# Fitting a nanobody to a DUF3892 protein

The starting design is a nanobody that lays its CDR2 and CDR3 loops across the strands of its target, a DUF3892 domain-containing protein from Tenacibaculum maritimum.

Target: MATYGISGAWEDATGAITHYTLHLIINHQIRKASIETKADVIQLVNNPKNTVNTLTWDYSSCNWKYGKTVHTVTRNNDTYLRSGPNNQQTDNLKHLIHYLI

Starting design: QWQLVESGGGLVQAGGSLRLSCTASGFTVSRGAMGWYRQTAGNEREWVAAIFPDGHTRYADSVKGRFTISRDNAKNTVYLQMNSLKPEDTAVYYCAALAPREDGEFMLHEYWGQGTPVTVSS

The two are predicted to dock like this:
């Protein structure tokens, strides 16, 4: 059983997310960060032993704030990550840091 | 300390090739999103290419098919192979990284090299 946070995403030229920034969370403390593929993060979220939340950086406090629970949605044989209630299609992780590297 | 050191820039005729190198110290390039940017006088830096920890690569449309980003994990080095160079490729090229400093780091840090100038003459 593990708790994770998602803080950022990379998009390709079409706007499709390719990678996420993933954090391991232990005892409510955000630990290590890594860059993981969308497919690997989907597998983490789909594992019922895991809890995955969004993380938002608060520049005024210089600290992470916990956001919404992340879940998967399958549409037309494509799987996506979304935050918020399982049946909503409008909140697709817009508040994450979006990297252009 | 943490740094990126670029090399391989210089003067080349149009149609020619150069290979830029970027060696990292203090962090592991294979854990980072590594990229190249370029800048001409009076303009903002322009993204050129990126390579991700899983090996996925991306390119700006202006260089696609001519430039190749690659990584040598044993040397902790990222390369930009630039072929079929054009005068509009003239710029200072910067290596950049978004990476954890080491295993267990809770944040990604942004690193930039000093830049290596490339001049493509017609």
């Amino acid at each position: 059983m593990a708790t994770y946070g998602i803080s950022g995403a990379w998009e390709d030229a079409t706007g499709a997310i390719t990678h996420y920034t993933l954090h391991l969370i232990i005892n409510h403390q955000i630990r290590k960060a890594s860059i993981e593929t969308k497919a690997d993060v989907i597998q983490l979220v789909n594992n019922p032993k895991n809890t995955v939340n969004t993380l938002t950086w608060d520049y005024s406090s210089c600290n992470w704030k916990y956001g919404k629970t992340v879940h998967t949605v399958t549409r037309n044989n494509d799987t996506y990550l979304r935050s918020g209630p399982n049946n909503q299609q409008t909140d697709n992780l817009k508040h994450l840091i979006h990297y252009l590297i | 300390q943490w740094q990126l050191v670029e090399s391989g820039g210089g003067l080349v005729q149009a149609g020619g090739s150069l290979r830029l190198s970027c060696t990292a110290s203090g962090f592991t390039v294979s854990r980072g999103a590594m990229g190249w940017y370029r800048q001409t006088a009076g303009n903002e830096r322009e993204w050129v290419a990126a390579i991700f920890p899983d090996g996925h690569t991306r390119y700006a449309d202006s260089v696609k098919g001519r430039f190749t980003i690659s990584r040598d994990n044993a040397k902790n080095t990222v390369y930009l192979q630039m072929n079929s160079l054009k005068p509009e490729d003239t710029a200072v090229y910067y290596c950049a990284a978004l990476a954890p400093r080491e295993d267990g780091e809770f944040m990604l840090h942004e690193y930039w090299g000093q830049g290596t100038p490339v001049t493509v003459s017609s």

Numbering runs sequentially along each chain, without an antibody scheme. CDR2 covers target W10, H19 and I35, CDR3 reaches from target Y99 to the stretch between I30 and A33, and the framework rests against target I101.

All structures and binding changes here are computed, not measured. Each variant alters the nanobody and is compared with the reference, the best design so far.

## 1. What does P to V at position 100 do?

The model finds this variant much less likely to bind. In CDR3, P100 only grazes target A33, yet the valine version cannot be placed reliably. Proline's rigid ring may help shape the loop.

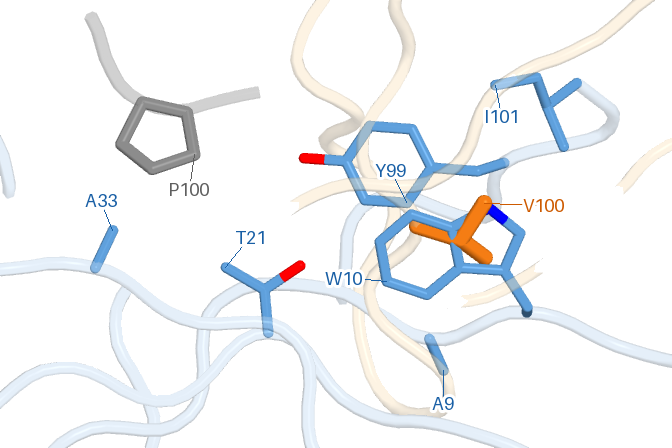
P to V at position 100, overlaid on the reference pose, with the old side chain gray, the new orange, and target residues including W10 and A33 blue. Dashes in these pictures mark polar contacts in a single prediction; the text follows the consensus of the predictions, so the two can differ.

## 2. What about G to M at position 35?

Predicted binding becomes far less likely. G35 in CDR1 brushes target I101, and methionine leaves no dependable pose, perhaps because there is no room for a side chain.

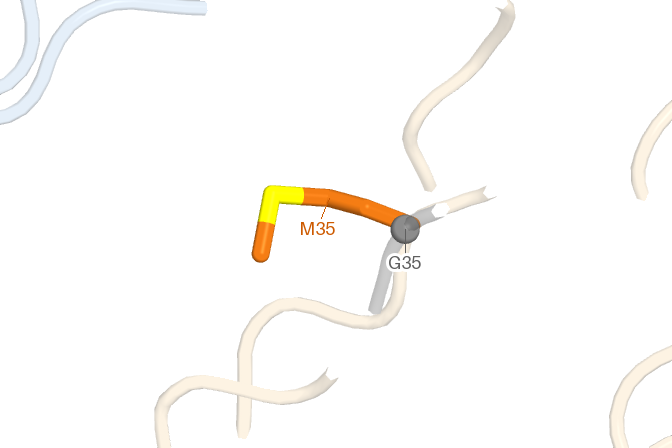
G to M at position 35, with no target residue near enough to draw.

## 3. How does M to Y at position 34 fare?

It is less likely to bind, by the model. M34 in CDR1 hardly meets target I101, and with tyrosine the placement is uncertain. The ring may disturb the nanobody's own packing.

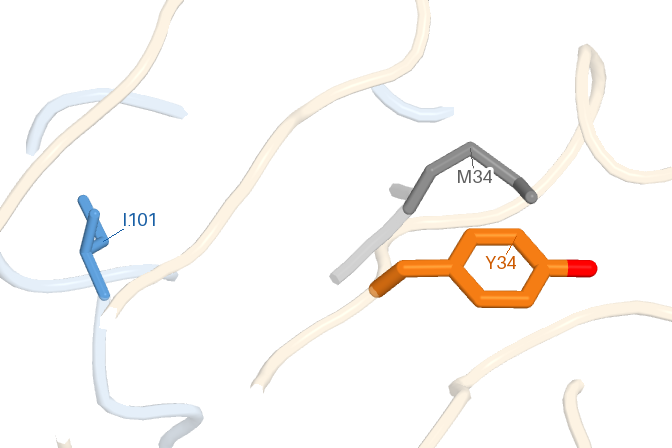
M to Y at position 34, beside target I101.

## 4. What follows from P to M at position 53 and R to K at position 58?

The pair is predicted to be much less likely to bind. In CDR2, P53 lies against target I35, while R58 hydrogen-bonds to the backbone of target E11 and touches D12. No reliable complex emerges afterward, and neither replacement can be blamed alone.

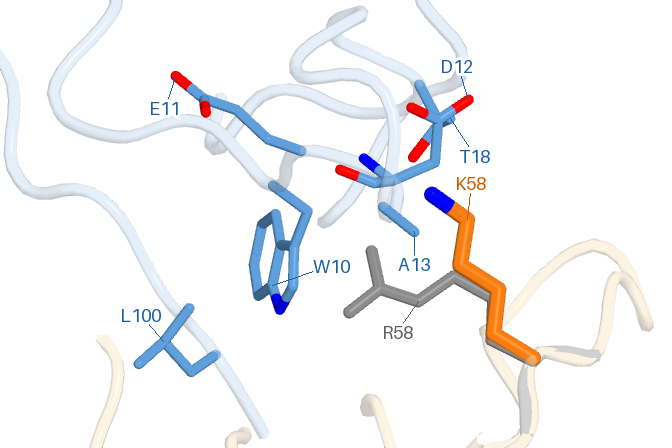
R to K at position 58, overlaid on the reference pose near target E11 and D12.

## 5. What do E to D at position 105 and F to S at position 106 do?

They make binding far more likely in the model, and this variant becomes the reference. These CDR3 positions keep their backbone hydrogen bonds to target A33 and H23, though 106 loses one to target R31. Nearby, binder D103 gains a salt bridge with target K32. Smaller side chains may let the loop resettle, but their effects cannot be separated.

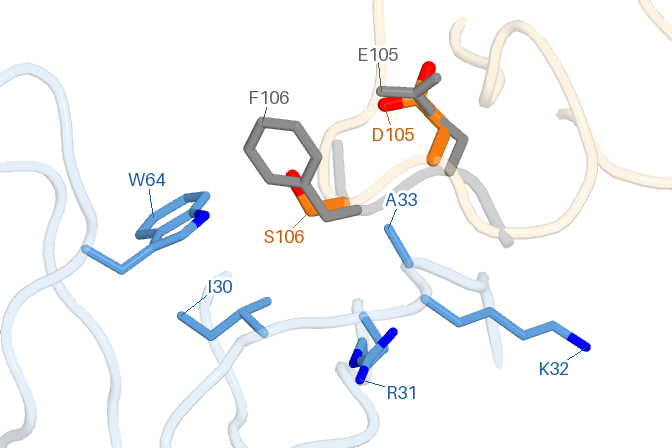
E to D at position 105 and F to S at position 106, near target I30 through A33.

## 6. What about D to T at position 54 with R to L at position 58?

Modelled binding is much less likely. T54 keeps the hydrogen bond to target H19, but L58 loses arginine's bond to target E11 and only skims D12. CDR3 gains contacts with target W64 while losing bonds to K32 and H23. Losing arginine's polar reach is a plausible cause, though not an isolated one.

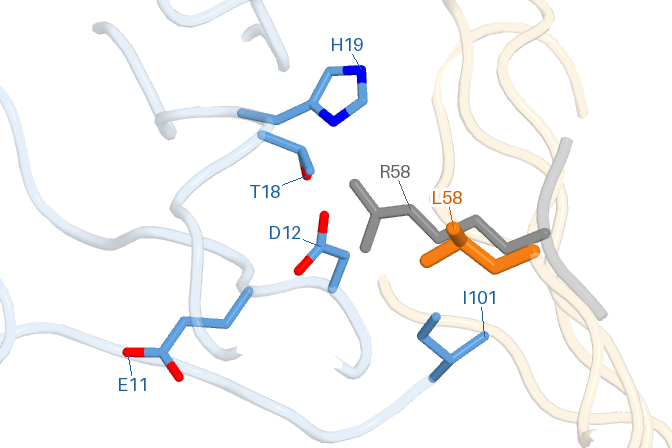
R to L at position 58, near target E11, D12 and I101.

## 7. How does M to L at position 107 compare?

The model rates it less likely to bind. In CDR3, M107 rests on target W57, and leucine touches both W57 and W64. The contacts do not explain the decline.

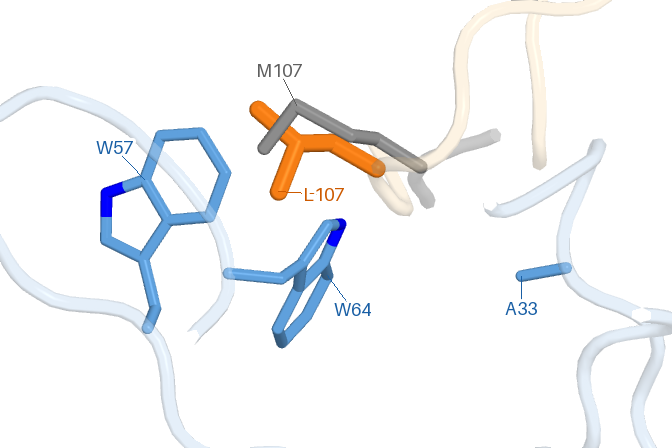
M to L at position 107, beside target W57 and W64.

## 8. What happens with F to Y at position 52?

Binding is computed to be far less likely. F52 in CDR2 nestles among target W10, H19 and I101, whereas tyrosine yields no trustworthy pose. Its added hydroxyl may not fit there.

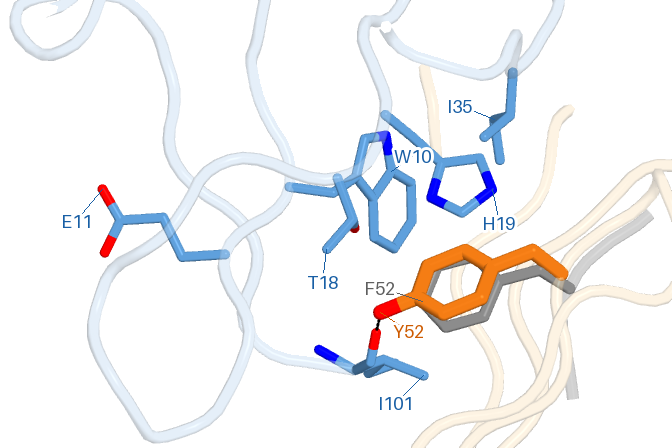
F to Y at position 52, among target W10, H19 and I101.

## 9. What does S to V at position 106 do?

This variant is much less likely to bind, by the model. Valine keeps the backbone bond to target H23 and adds one to W64, but loses contact with I30. The site may prefer a small polar residue to a hydrophobic one.

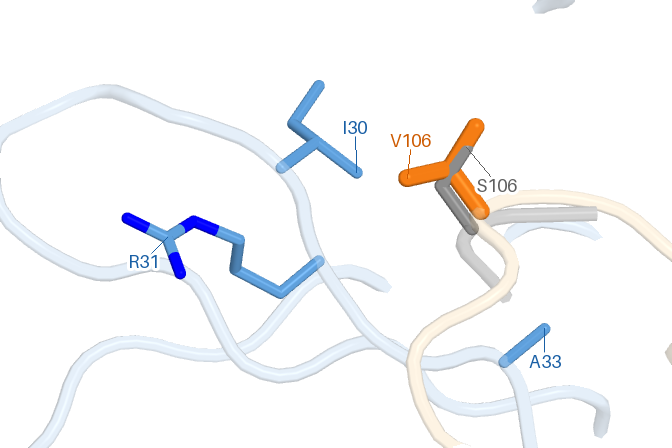
S to V at position 106, near target I30 and R31.

## 10. How does L to M at position 98 fare?

The predicted chance of binding is about the same, so the reference stays. L98 in CDR3 touches target W10 and Y99. Methionine keeps only Y99, at no evident cost.

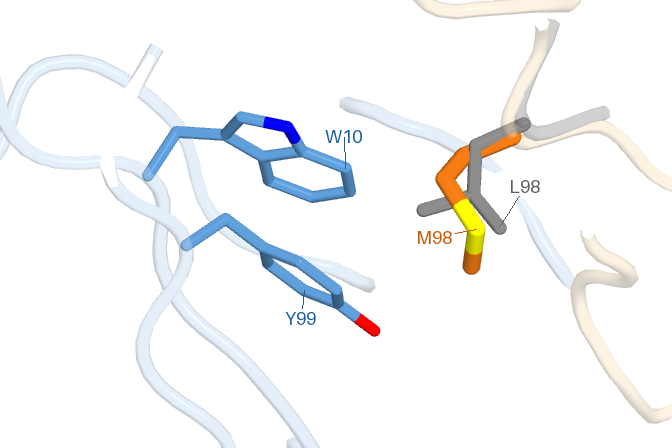
L to M at position 98, beside target W10 and Y99.

## 11. What about L to W at position 98?

The model finds it more likely to bind, and W98 joins the reference. Tryptophan keeps target W10 and Y99 and also reaches I101, suggesting that its broad ring fills this hydrophobic patch better.

CDR3 shifts too: binder residues 100 to 102 now engage target K32. Binder D103 loses its salt bridge, D105 its backbone bond to target A33, and L108 its contact with target T21.

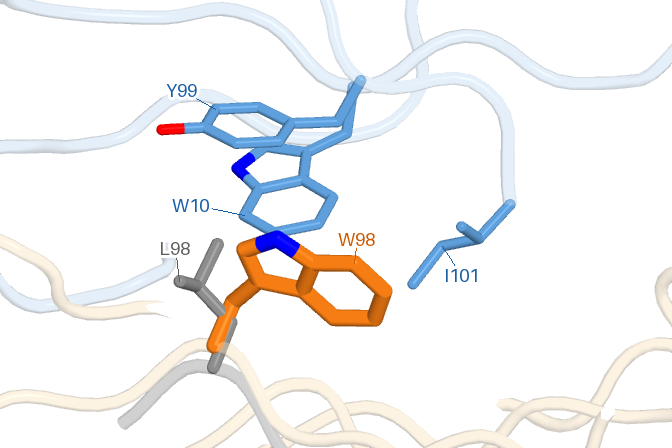
L to W at position 98, among target W10, Y99 and I101.

## 12. What happens with H to Y at position 56?

Binding is about as likely as before in the model, and H56 stays. Both rings lie against target H19. Tyrosine adds target T18 and binder L108 regains target T21, but binder R58 loses hydrogen bonds to target E11 and T18. These changes may cancel.

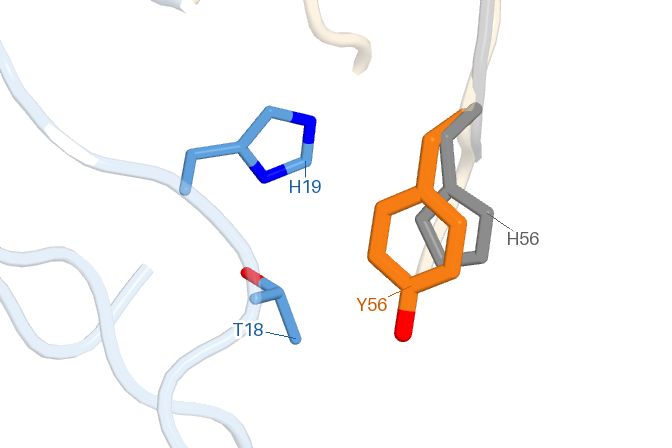
H to Y at position 56, beside target T18 and H19.

## 13. What do R to K at position 101 and L to T at position 108 do?

Together they make predicted binding far less likely. In the reference, the backbone of R101 bonds to target K32, and L108 lies against target W10, A33, I35 and Y99. The variant has no convincing pose. Threonine may cover that patch poorly, although lysine could also contribute.

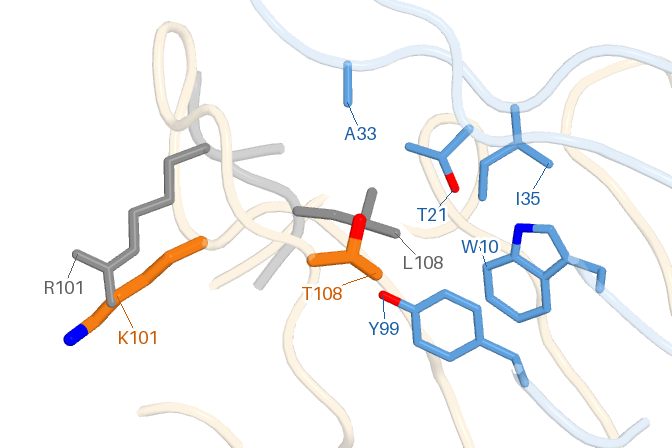
R to K at position 101 and L to T at position 108, with target W10, A33 and I35.

## 14. How does G to D at position 104 compare?

It is more likely to bind, by the model, and becomes the reference. G104 grazes target K32, while aspartate has no lasting target contact. Its neighbor D105, however, gains a salt bridge with target R31 and hydrogen bonds to the K32 backbone, as binder residues 100 to 102 release K32. The benefit is probably indirect, through loop shape.

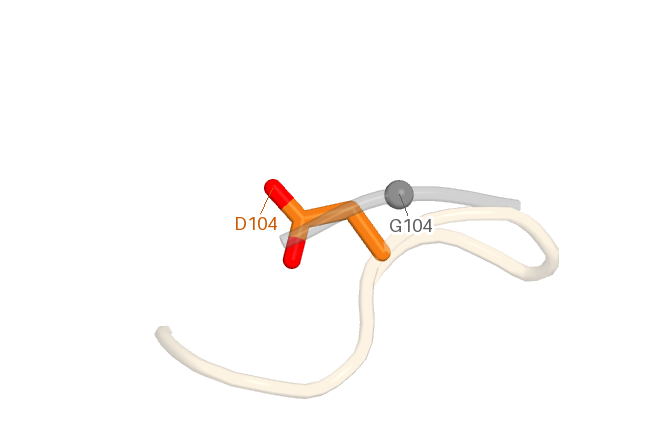
G to D at position 104, with no target residue near enough to draw.

## 15. What about W to F at position 98 with L to M at position 108?

The model judges binding much less likely. F98 retains target W10 and Y99 but loses I101, while M108 keeps leucine's partners and adds target S34. The smaller ring, the more flexible methionine or both could be responsible.

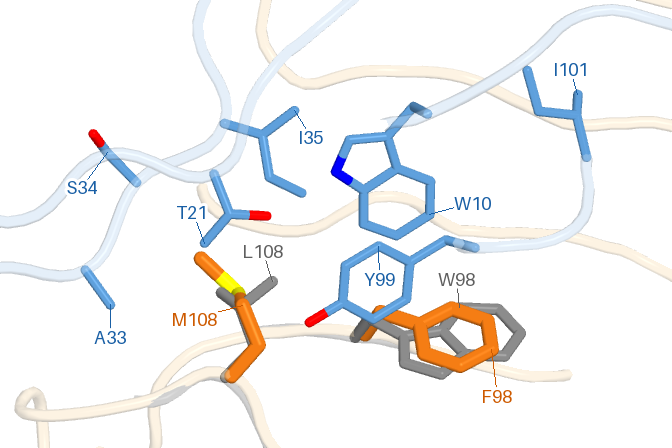
W to F at position 98 and L to M at position 108, with target W10, S34, Y99 and I101.

## 16. What follows from R to S at position 58 and W to I at position 98?

Computed binding becomes far less likely. Serine loses arginine's hydrogen bonds to target E11, T18 and I101, and I98 falls short of target I101. Binder D105 also loses its salt bridge. Both shorter side chains may loosen the hold around target I101.

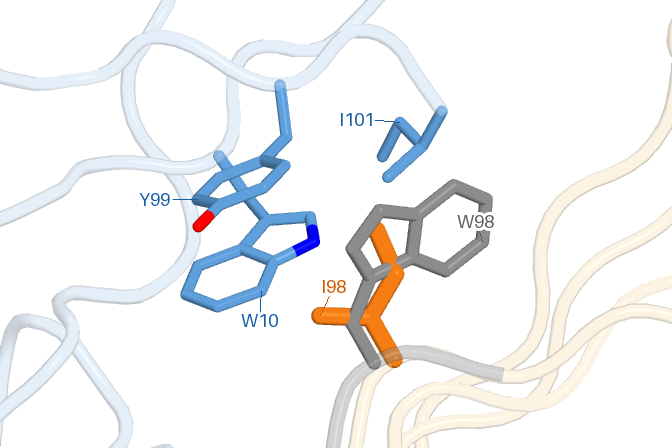
W to I at position 98, near target W10, Y99 and I101.

## 17. What does G to L at position 32 do?

The variant is predicted to be much less likely to bind. G32 in CDR1 skims target I35. Leucine finds no stable partner, and binder R58 stops resting against target I101. Glycine may permit a backbone shape that leucine resists.

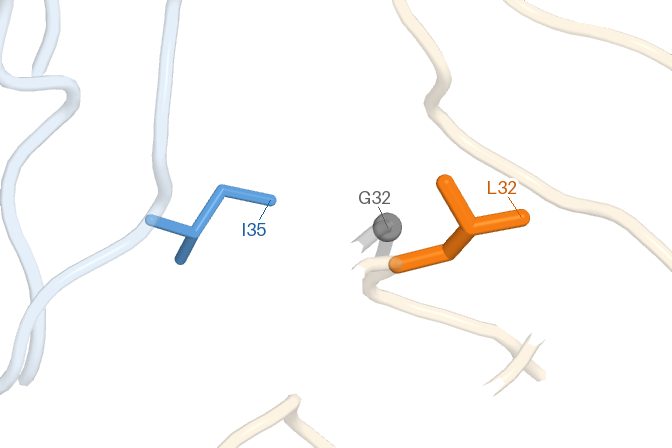
G to L at position 32, near target I35.

## What this target wants

The best design is variant 14, which the model finds far more likely to bind than the start, with a confidently predicted interface. It carries W98, D104, D105 and S106.

Final design: QWQLVESGGGLVQAGGSLRLSCTASGFTVSRGAMGWYRQTAGNEREWVAAIFPDGHTRYADSVKGRFTISRDNAKNTVYLQMNSLKPEDTAVYYCAAWAPREDDDSMLHEYWGQGTPVTVSS

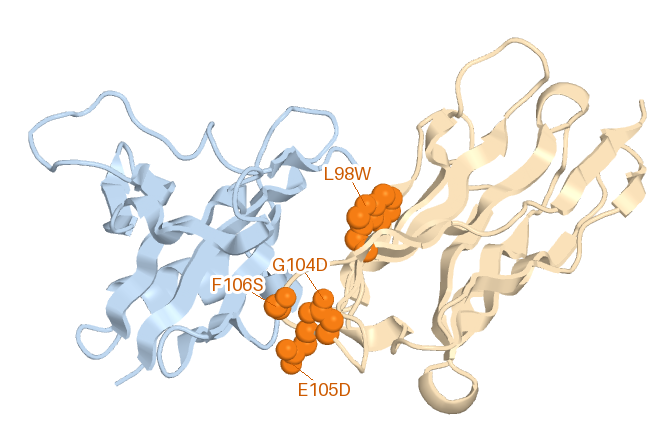
The final complex, with the target pale blue, the binder pale orange and side chains that differ from the start as orange spheres.

The predictions favor hydrophobic cover for target W10, Y99 and I101, supplied by binder F52 and a broad tryptophan at 98. They also favor a long hydrogen-bonding arginine at 58 and a leucine at 108 against target A33 and I35, although both positions change only in paired replacements.

Along target R31 to A33, they favor small, polar CDR3 residues: aspartate at 104, and the combination of aspartate at 105 and serine at 106. This stretch supplies backbone hydrogen bonds and a salt bridge. Next to it, methionine is preferred over leucine at 107, against target W57 and W64.

The predictions argue against bulk at binder G32 and G35, tyrosine at 34 or 52, and valine at 100 or 106. Several of these positions scarcely touch the target, so light contact does not make a residue safe to replace.